Designing a minibinder against a Stage 0 sporulation protein A homolog

The binder covered a largely helical surface on a Stage 0 sporulation protein A homolog from Eubacteriales, where nonpolar side chains lay between charged residues and a neighboring loop. All structures and outcomes here were computed, so every effect on binding is a prediction and not a measurement.

Target sequence: MKRILIVDDSPDFLDALSYILKKHYEVTTAGGVAEAKAGLLTSAFDVICSDYYMADGTGLDLLEFCKQEKISVSFILMSATWEQHIVIEAKLYGAVFVEKTDSDLLSVIRENAD

Starting 65-residue minibinder: SSELLEDIREVQRMYERFLERFEAGRARFAFSGSGSAASMAQELEQMTRLFRNLIRYYERELARQ

A model of the two together, with the target as the first chain:
């Protein structure tokens, strides 16, 4: 079973998304950048799905961390809004971008996990 | 398909709990942190769209059965 890390500082978003994904995947959640980094150092994941703006940093911080630590993971960068700089940053790091309110959010996650 | 119906109900309950917490937060701290009326309205709209999309996901799965 594929392992997914979901990173977002909204507990309601984490609960809702993990509820759906747990039917098909082993899901771990993190409430921010620091917690996500700790999880990445102690466990292996197939996919990380991270919000961009968080109270203690950004999804770009996590992308850079994965590159610096040579952590091999499929990275999905989420944002509440479409912003050109976020899309460009995702492309530069080989990450997939998706809006959190996109009706295809779940399809994007599953395509990158399967 | 009773499992999918229960999933829809659970996501609906999650949305209701979000609304309760959101309203309580708005009533207590109209400007807490970076909170402005516009920022709070945007958050409500975004989370409402998220929950709607999750429910529609299950509804599509149910229709396929």
């Amino acid at each position: 079973m594929k392992r997914i890390l979901i990173v977002d500082d909204s507990p309601d978003f984490l609960d809702a998304l993990s509820y759906i994904l747990k039917k098909h995947y082993e899901v771990t959640t993190a409430g921010g950048v620091a917690e996500a980094k700790a999880g990445l150092l102690t466990s292996a994941f197939d996919v990380i799905c991270s919000d961009y703006y968080m109270a203690d940093g950004t999804g770009l911080d996590l992308l850079e961390f994965c590159k610096q630590e040579k952590i091999s993971v499929s990275f999905i960068l989420m944002s509440a809004t479409w912003e050109q700089h976020i899309v460009i940053e995702a492309k530069l790091y080989g990450a997939v971008f998706v809006e959190k309110t996109d009706s295809d959010l779940l399809s994007v996650i599953r395509e990158n996990a399967d | 398909s009773s499992e999918l119906l229960e999933d829809i109900r659970e996501v609906q309950r999650m949305y209701e709990r979000f609304l309760e917490r959101f309203e309580a937060g708005r009533a207590r701290f109209a400007f807490s942190g970076s909170g402005s009326a516009a920022s709070m309205a945007q958050e409500l709209e975004q989370m409402t769209r998220l929950f709607r999309n999750l429910i529609r996901y299950y509804e599509r799965e149910l229709a396929r059965q």

On the target, F13, A16, L17, I20, L105 and L106 formed a hydrophobic patch, bordered by D12, D15, Y19, K23, R110 and the loop from K100 to S103. The binder's first helix ran past target D12, Y19 and K23, while its second crossed the patch and the loop. Each variant was made from the best design so far and compared with it.

The first variant combined L50Q and L54S in the binder's second helix. L50 had rested against target F13, and L54 against target A16, I20 and L106. Predicted affinity decreased sharply, and no reliable binding pose emerged. Polar side chains probably covered the hydrophobic patch poorly, although the two effects could not be separated.

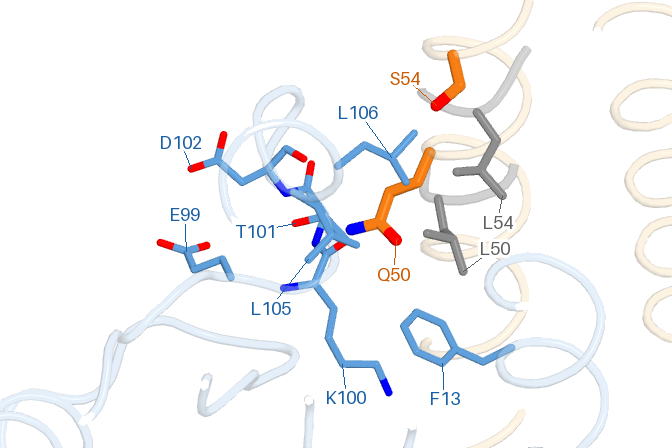
L50Q and L54S overlaid on the earlier pose near target F13, T101 and L106, with old side chains in gray, new ones in orange and target residues in blue. Throughout, dashed lines are the polar contacts of just the one model drawn; the text counts only contacts that most of the models share.

Next, L54R alone replaced the leucine touching target A16, I20 and L106. This was computed to be highly unfavorable, and the model could not place the binder with confidence. Burying a charge among nonpolar groups costs hydration energy, which likely explained the result.

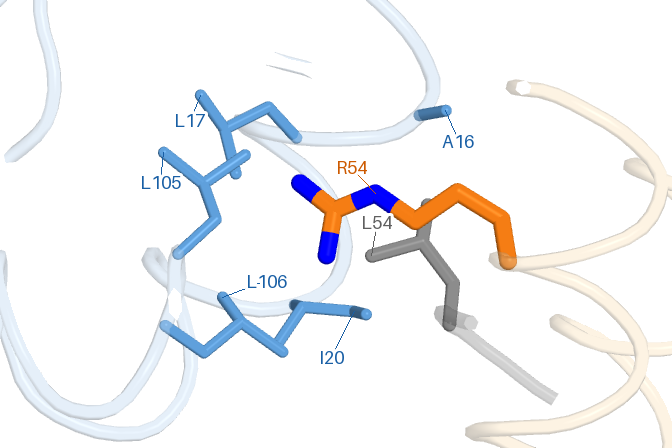
L54R overlaid on the earlier pose beside target A16, L17, I20 and L106.

F51Y and L54F were tried together, changing a phenylalanine that touched target A16 and the same leucine beside A16, I20 and L106. Predicted affinity increased, and this became the best design so far. Y51 stayed against A16, while F54 kept the leucine's partners and also reached target L17. The larger ring plausibly filled the patch more completely, but the gain belonged to the pair.

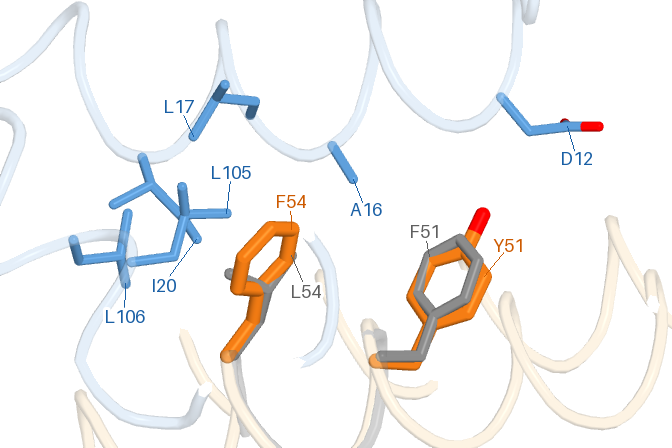
F51Y and L54F with target A16, L17, I20 and L106.

The following variant carried N53Y and R60S. Binder N53 had hydrogen-bonded to the backbone of target T101 and touched S103, which binder R60 only grazed. The pair was predicted to be neutral and was not kept. Y53 contacted target S103 and L106 and hydrogen-bonded to their backbones, S60 had no lasting contact, and binder V11 gained contact with target Y19. The new interactions may simply have offset the old.

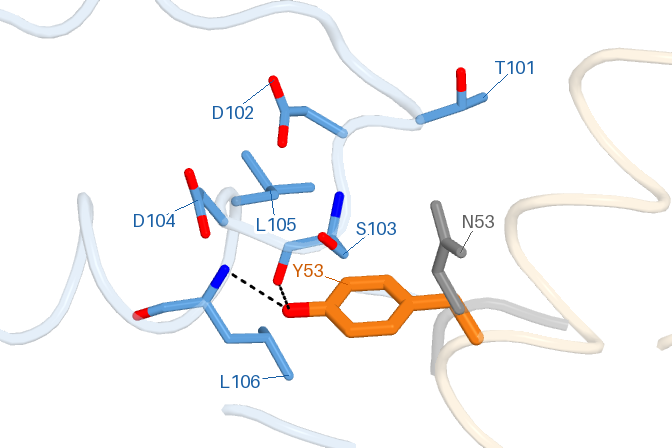
N53Y beside target T101, S103 and L106.

D7N and F54K involved both binder helices. D7 had a hydrogen bond to target Y19 and a salt bridge to K23, and lay against both, while F54 covered target A16, L17, I20 and L106. Computed binding went down steeply, with no dependable pose. Asparagine removed a charge, but the earlier arginine result made lysine in the hydrophobic patch the likelier cause.

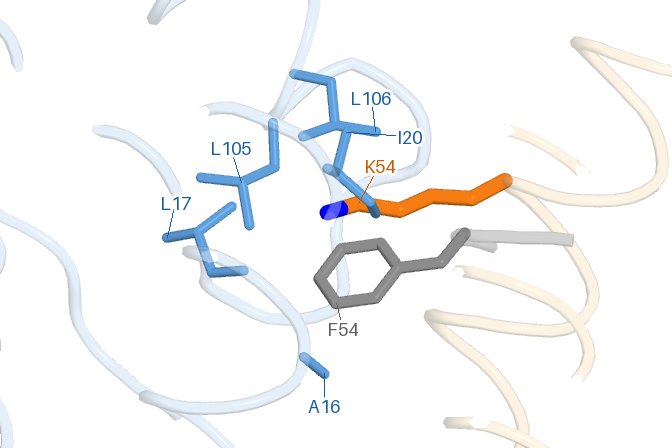
F54K overlaid on the earlier pose among target A16, L17, I20 and L106.

Y51K and Y58M replaced two binder tyrosines, which touched target A16 and I20 respectively. The variant underperformed badly in silico. M58 still reached I20, whereas K51 made no stable contact with the target. A flexible, charged chain was probably a poor substitute for a ring over the small, nonpolar A16, though the methionine may have contributed.

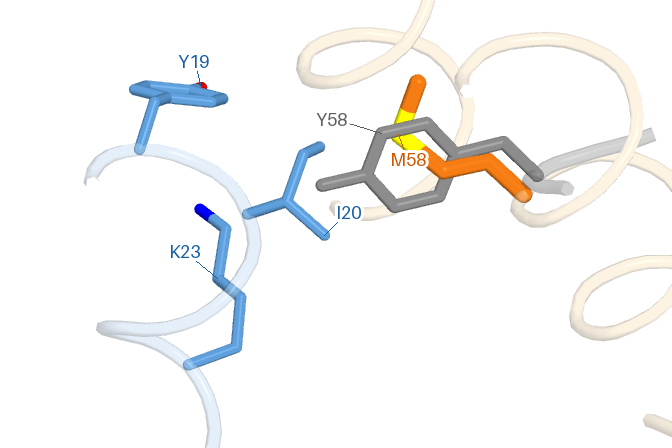
Y58M near target Y19, I20 and K23.

L50I exchanged the leucine against target F13 for its isomer. The replacement was predicted to be beneficial and joined F51Y and L54F in the best design so far. I50 retained F13 and added contacts with target K100 and T101. Isoleucine branches closer to the backbone, and that shape apparently suited the space between patch and loop while preserving hydrophobicity.

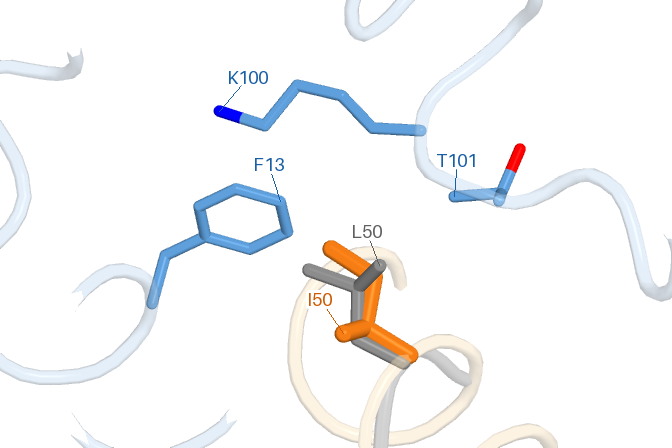
L50I with target F13, K100 and T101.

F18I and I50E then changed the binder ring lying against target D12 and the isoleucine touching F13, K100 and T101. The combination was computed to be strongly unfavorable and yielded no trustworthy pose. Even with target K100 nearby, a carboxylate was probably ill suited to covering F13. Loss of the F18 ring could also have mattered.

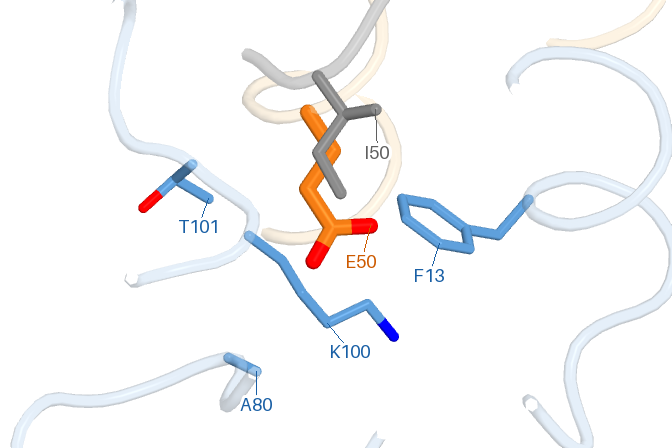
I50E overlaid on the earlier pose near target F13, K100 and T101.

A37V altered a residue in the binder's second helix that had no persistent target contact. Computed binding was essentially unchanged, and alanine was retained. Valine also stayed clear of the target, so its extra nonpolar bulk presumably had nothing there to cover.

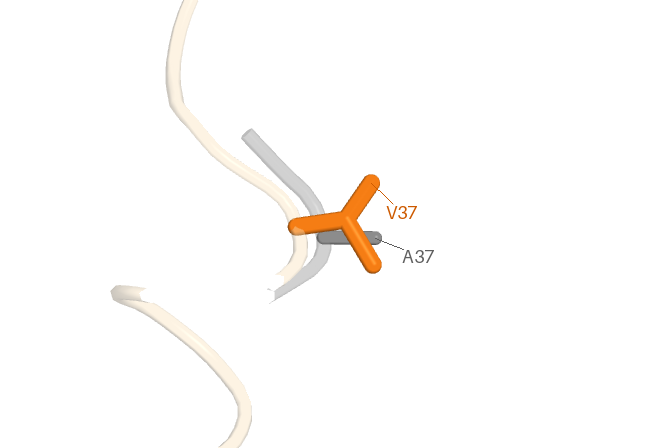
A37V, with no target residue close enough to be drawn.

Near the start of the binder's first helix, E3D shortened a glutamate that formed a salt bridge with target K23. The replacement was predicted to be neutral and was not adopted. D3 made no regular contact, and binder M14 lost touch with target D15. The bridge seemed dispensable, as exposed ion pairs often are when water competes for both charges.

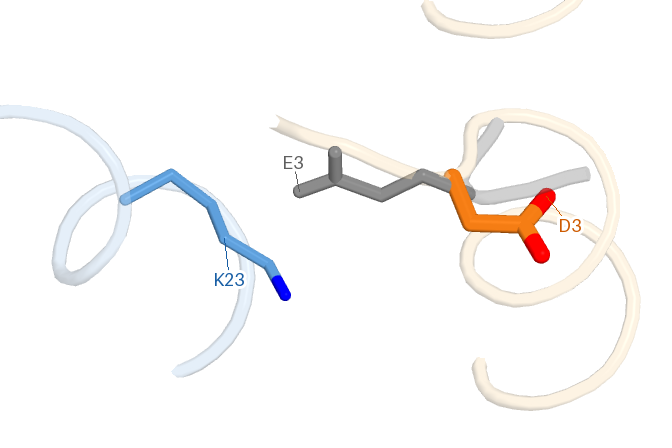
E3D near target K23.

E3W put a large aromatic side chain in place of the same partner of target K23. Predicted affinity decreased. W3 found no stable contact, and the contacts of binder M14 with target D15 and binder Y58 with target Y19 disappeared. Since aspartate had given up the salt bridge without a penalty, that loss alone did not explain the result. The tryptophan may have subtly disturbed neighboring packing.

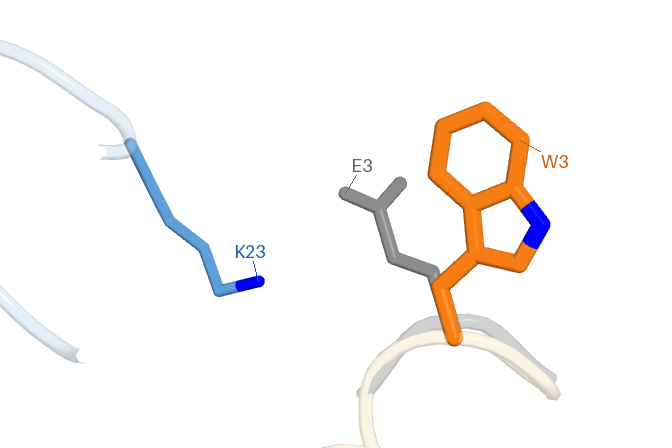
E3W near target K23.

V11H replaced a first-helix valine that sat against target Y19. Computed binding went down a long way. H11 held no lasting contact and the binder shifted, losing the bridge from its E3 to target K23 and the contacts of its E10 with Y19 and its M14 with D15. The compact, nonpolar valine probably seated the helix in a way that the larger, more polar histidine could not.

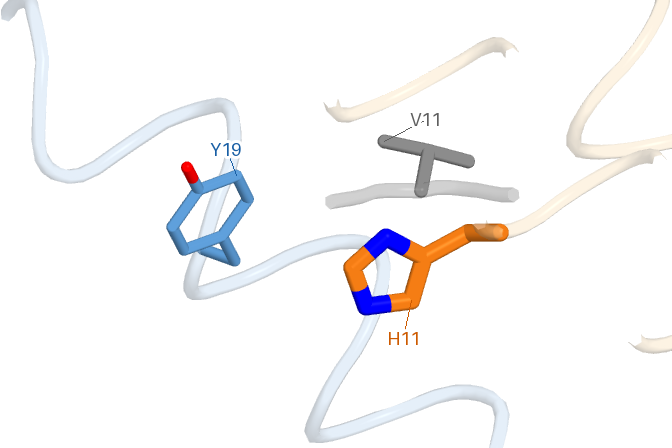
V11H beside target Y19.

Y57G removed a binder side chain that touched target I20 and L106 and hydrogen-bonded to R110. Predicted affinity stayed about level, and the tyrosine was kept. G57 had no consistent target contact, and binder Y58 lost its contact with target Y19. The contacts did not explain this tolerance, particularly as glycine also tends to destabilize helices.

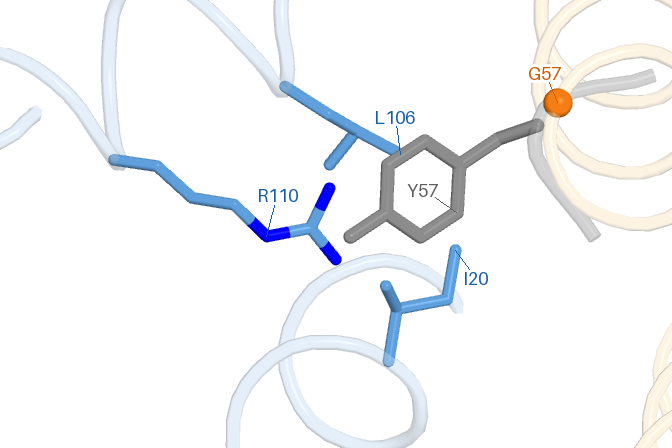
Y57G with target I20, L106 and R110.

Another variant paired E3K with F54L. Binder E3 had bridged to target K23, and F54 by then touched target A16, L17, I20, L105 and L106. The pair was predicted to be severely deleterious. K3 made no stable contact, while L54 kept A16, I20 and L106 but missed L17 and L105. Reduced coverage of the patch was a plausible cause, though repulsion between binder K3 and target K23 could have added to it.

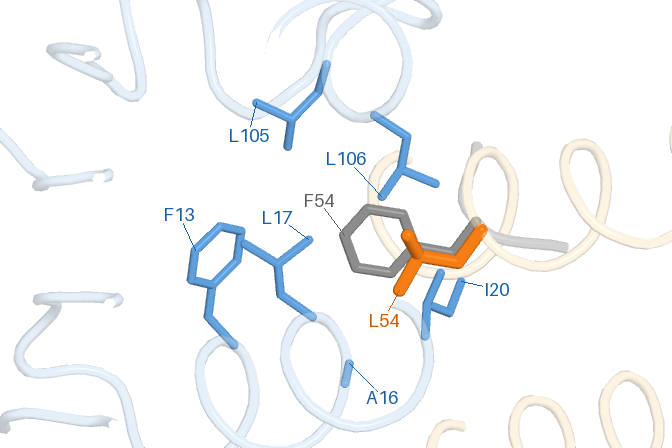
F54L among target A16, L17, I20, L105 and L106.

E10F and Y51K changed binder residues that lay against target Y19 and A16 respectively. In silico, this variant underperformed by a wide margin. F10 still touched Y19, but K51 again failed to engage the target. Binder M14 also lost contact with target Y19, and binder M47 with target F13. Two large predicted losses now shared Y51K, which implicated the lysine without isolating it.

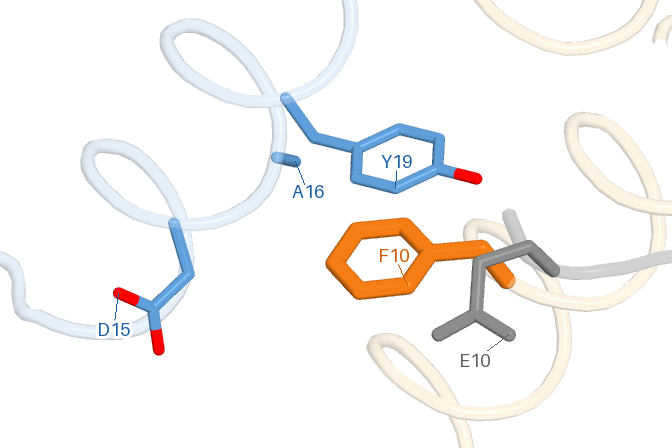
E10F near target D15, A16 and Y19.

E6R and F18N both fell in the binder's first helix, where E6 had only brushed target Y19 and F18 had leaned against target D12. Predicted affinity decreased greatly, and the pose became uncertain. Because E6 made so little contact, losing the F18 ring was the more obvious suspect, but the charge reversal could not be excluded.

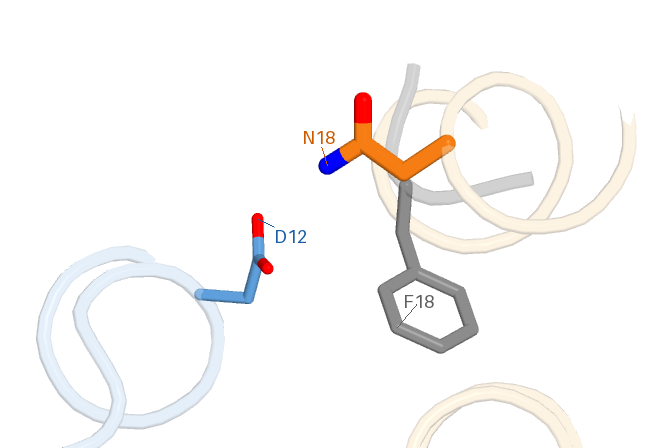
F18N overlaid on the earlier pose beside target D12.

D7P was combined with Y58Q. Binder D7 had touched and hydrogen-bonded to target Y19 and formed a salt bridge with K23, while Y58 contacted target Y19 and I20. Computed binding hardly moved, and neither replacement was kept. P7 only skimmed Y19 and K23, Q58 retained I20, and the bridge from binder E3 to K23 vanished. A new salt bridge between binder E61 and target R110 may have compensated, and proline may have been tolerated because it lay early in the helix.

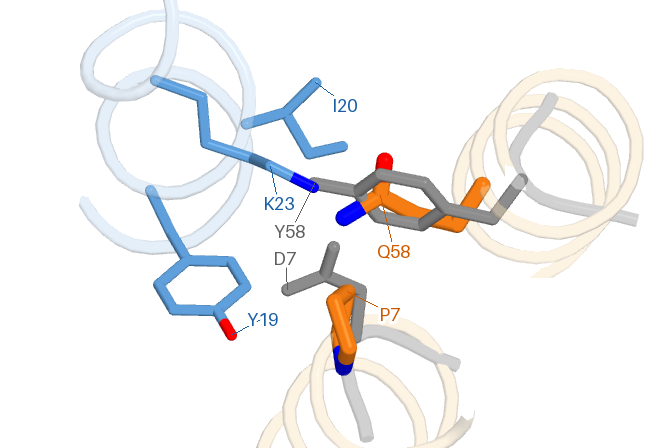
D7P and Y58Q with target Y19, I20 and K23.

The best design overall carried L50I, F51Y and L54F. Its predicted affinity was far higher than that of the starting design, and its interface was modeled with confidence.

Final sequence: SSELLEDIREVQRMYERFLERFEAGRARFAFSGSGSAASMAQELEQMTRIYRNFIRYYERELARQ

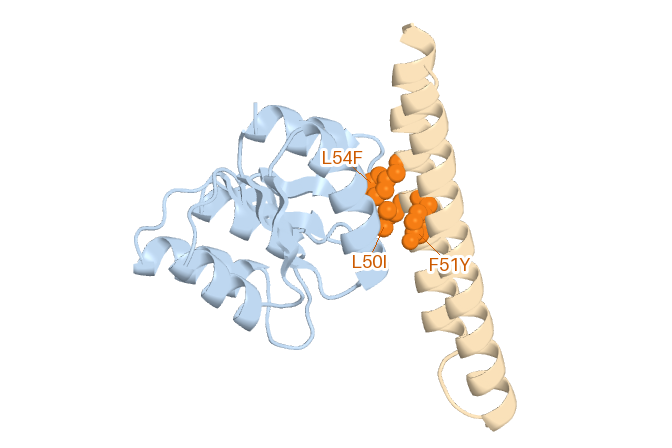
The final complex, with the target in pale blue, the binder in pale orange and side chains that differ from the start as orange spheres.

The predictions favored a closely fitted nonpolar center, carried by binder positions 50, 51 and 54. Position 50 did best with isoleucine between target F13 and the loop at K100 and T101. The preferred combination also had an aromatic ring at 51 over target A16 and phenylalanine at 54 reaching across to L17, I20, L105 and L106, although neither was tested alone. On the first helix, the predictions supported a small hydrophobic residue at 11 against target Y19 and, less certainly, a ring at 18 beside target D12.

The modeled interface was more forgiving at its rim, where the salt bridges to target K23 and the hydrogen bond to R110 could be lost in some variants with little change. The predictions argued against tryptophan at binder position 3, histidine at 11 and, most consistently, charged or small polar side chains at the positions covering the target's hydrophobic patch.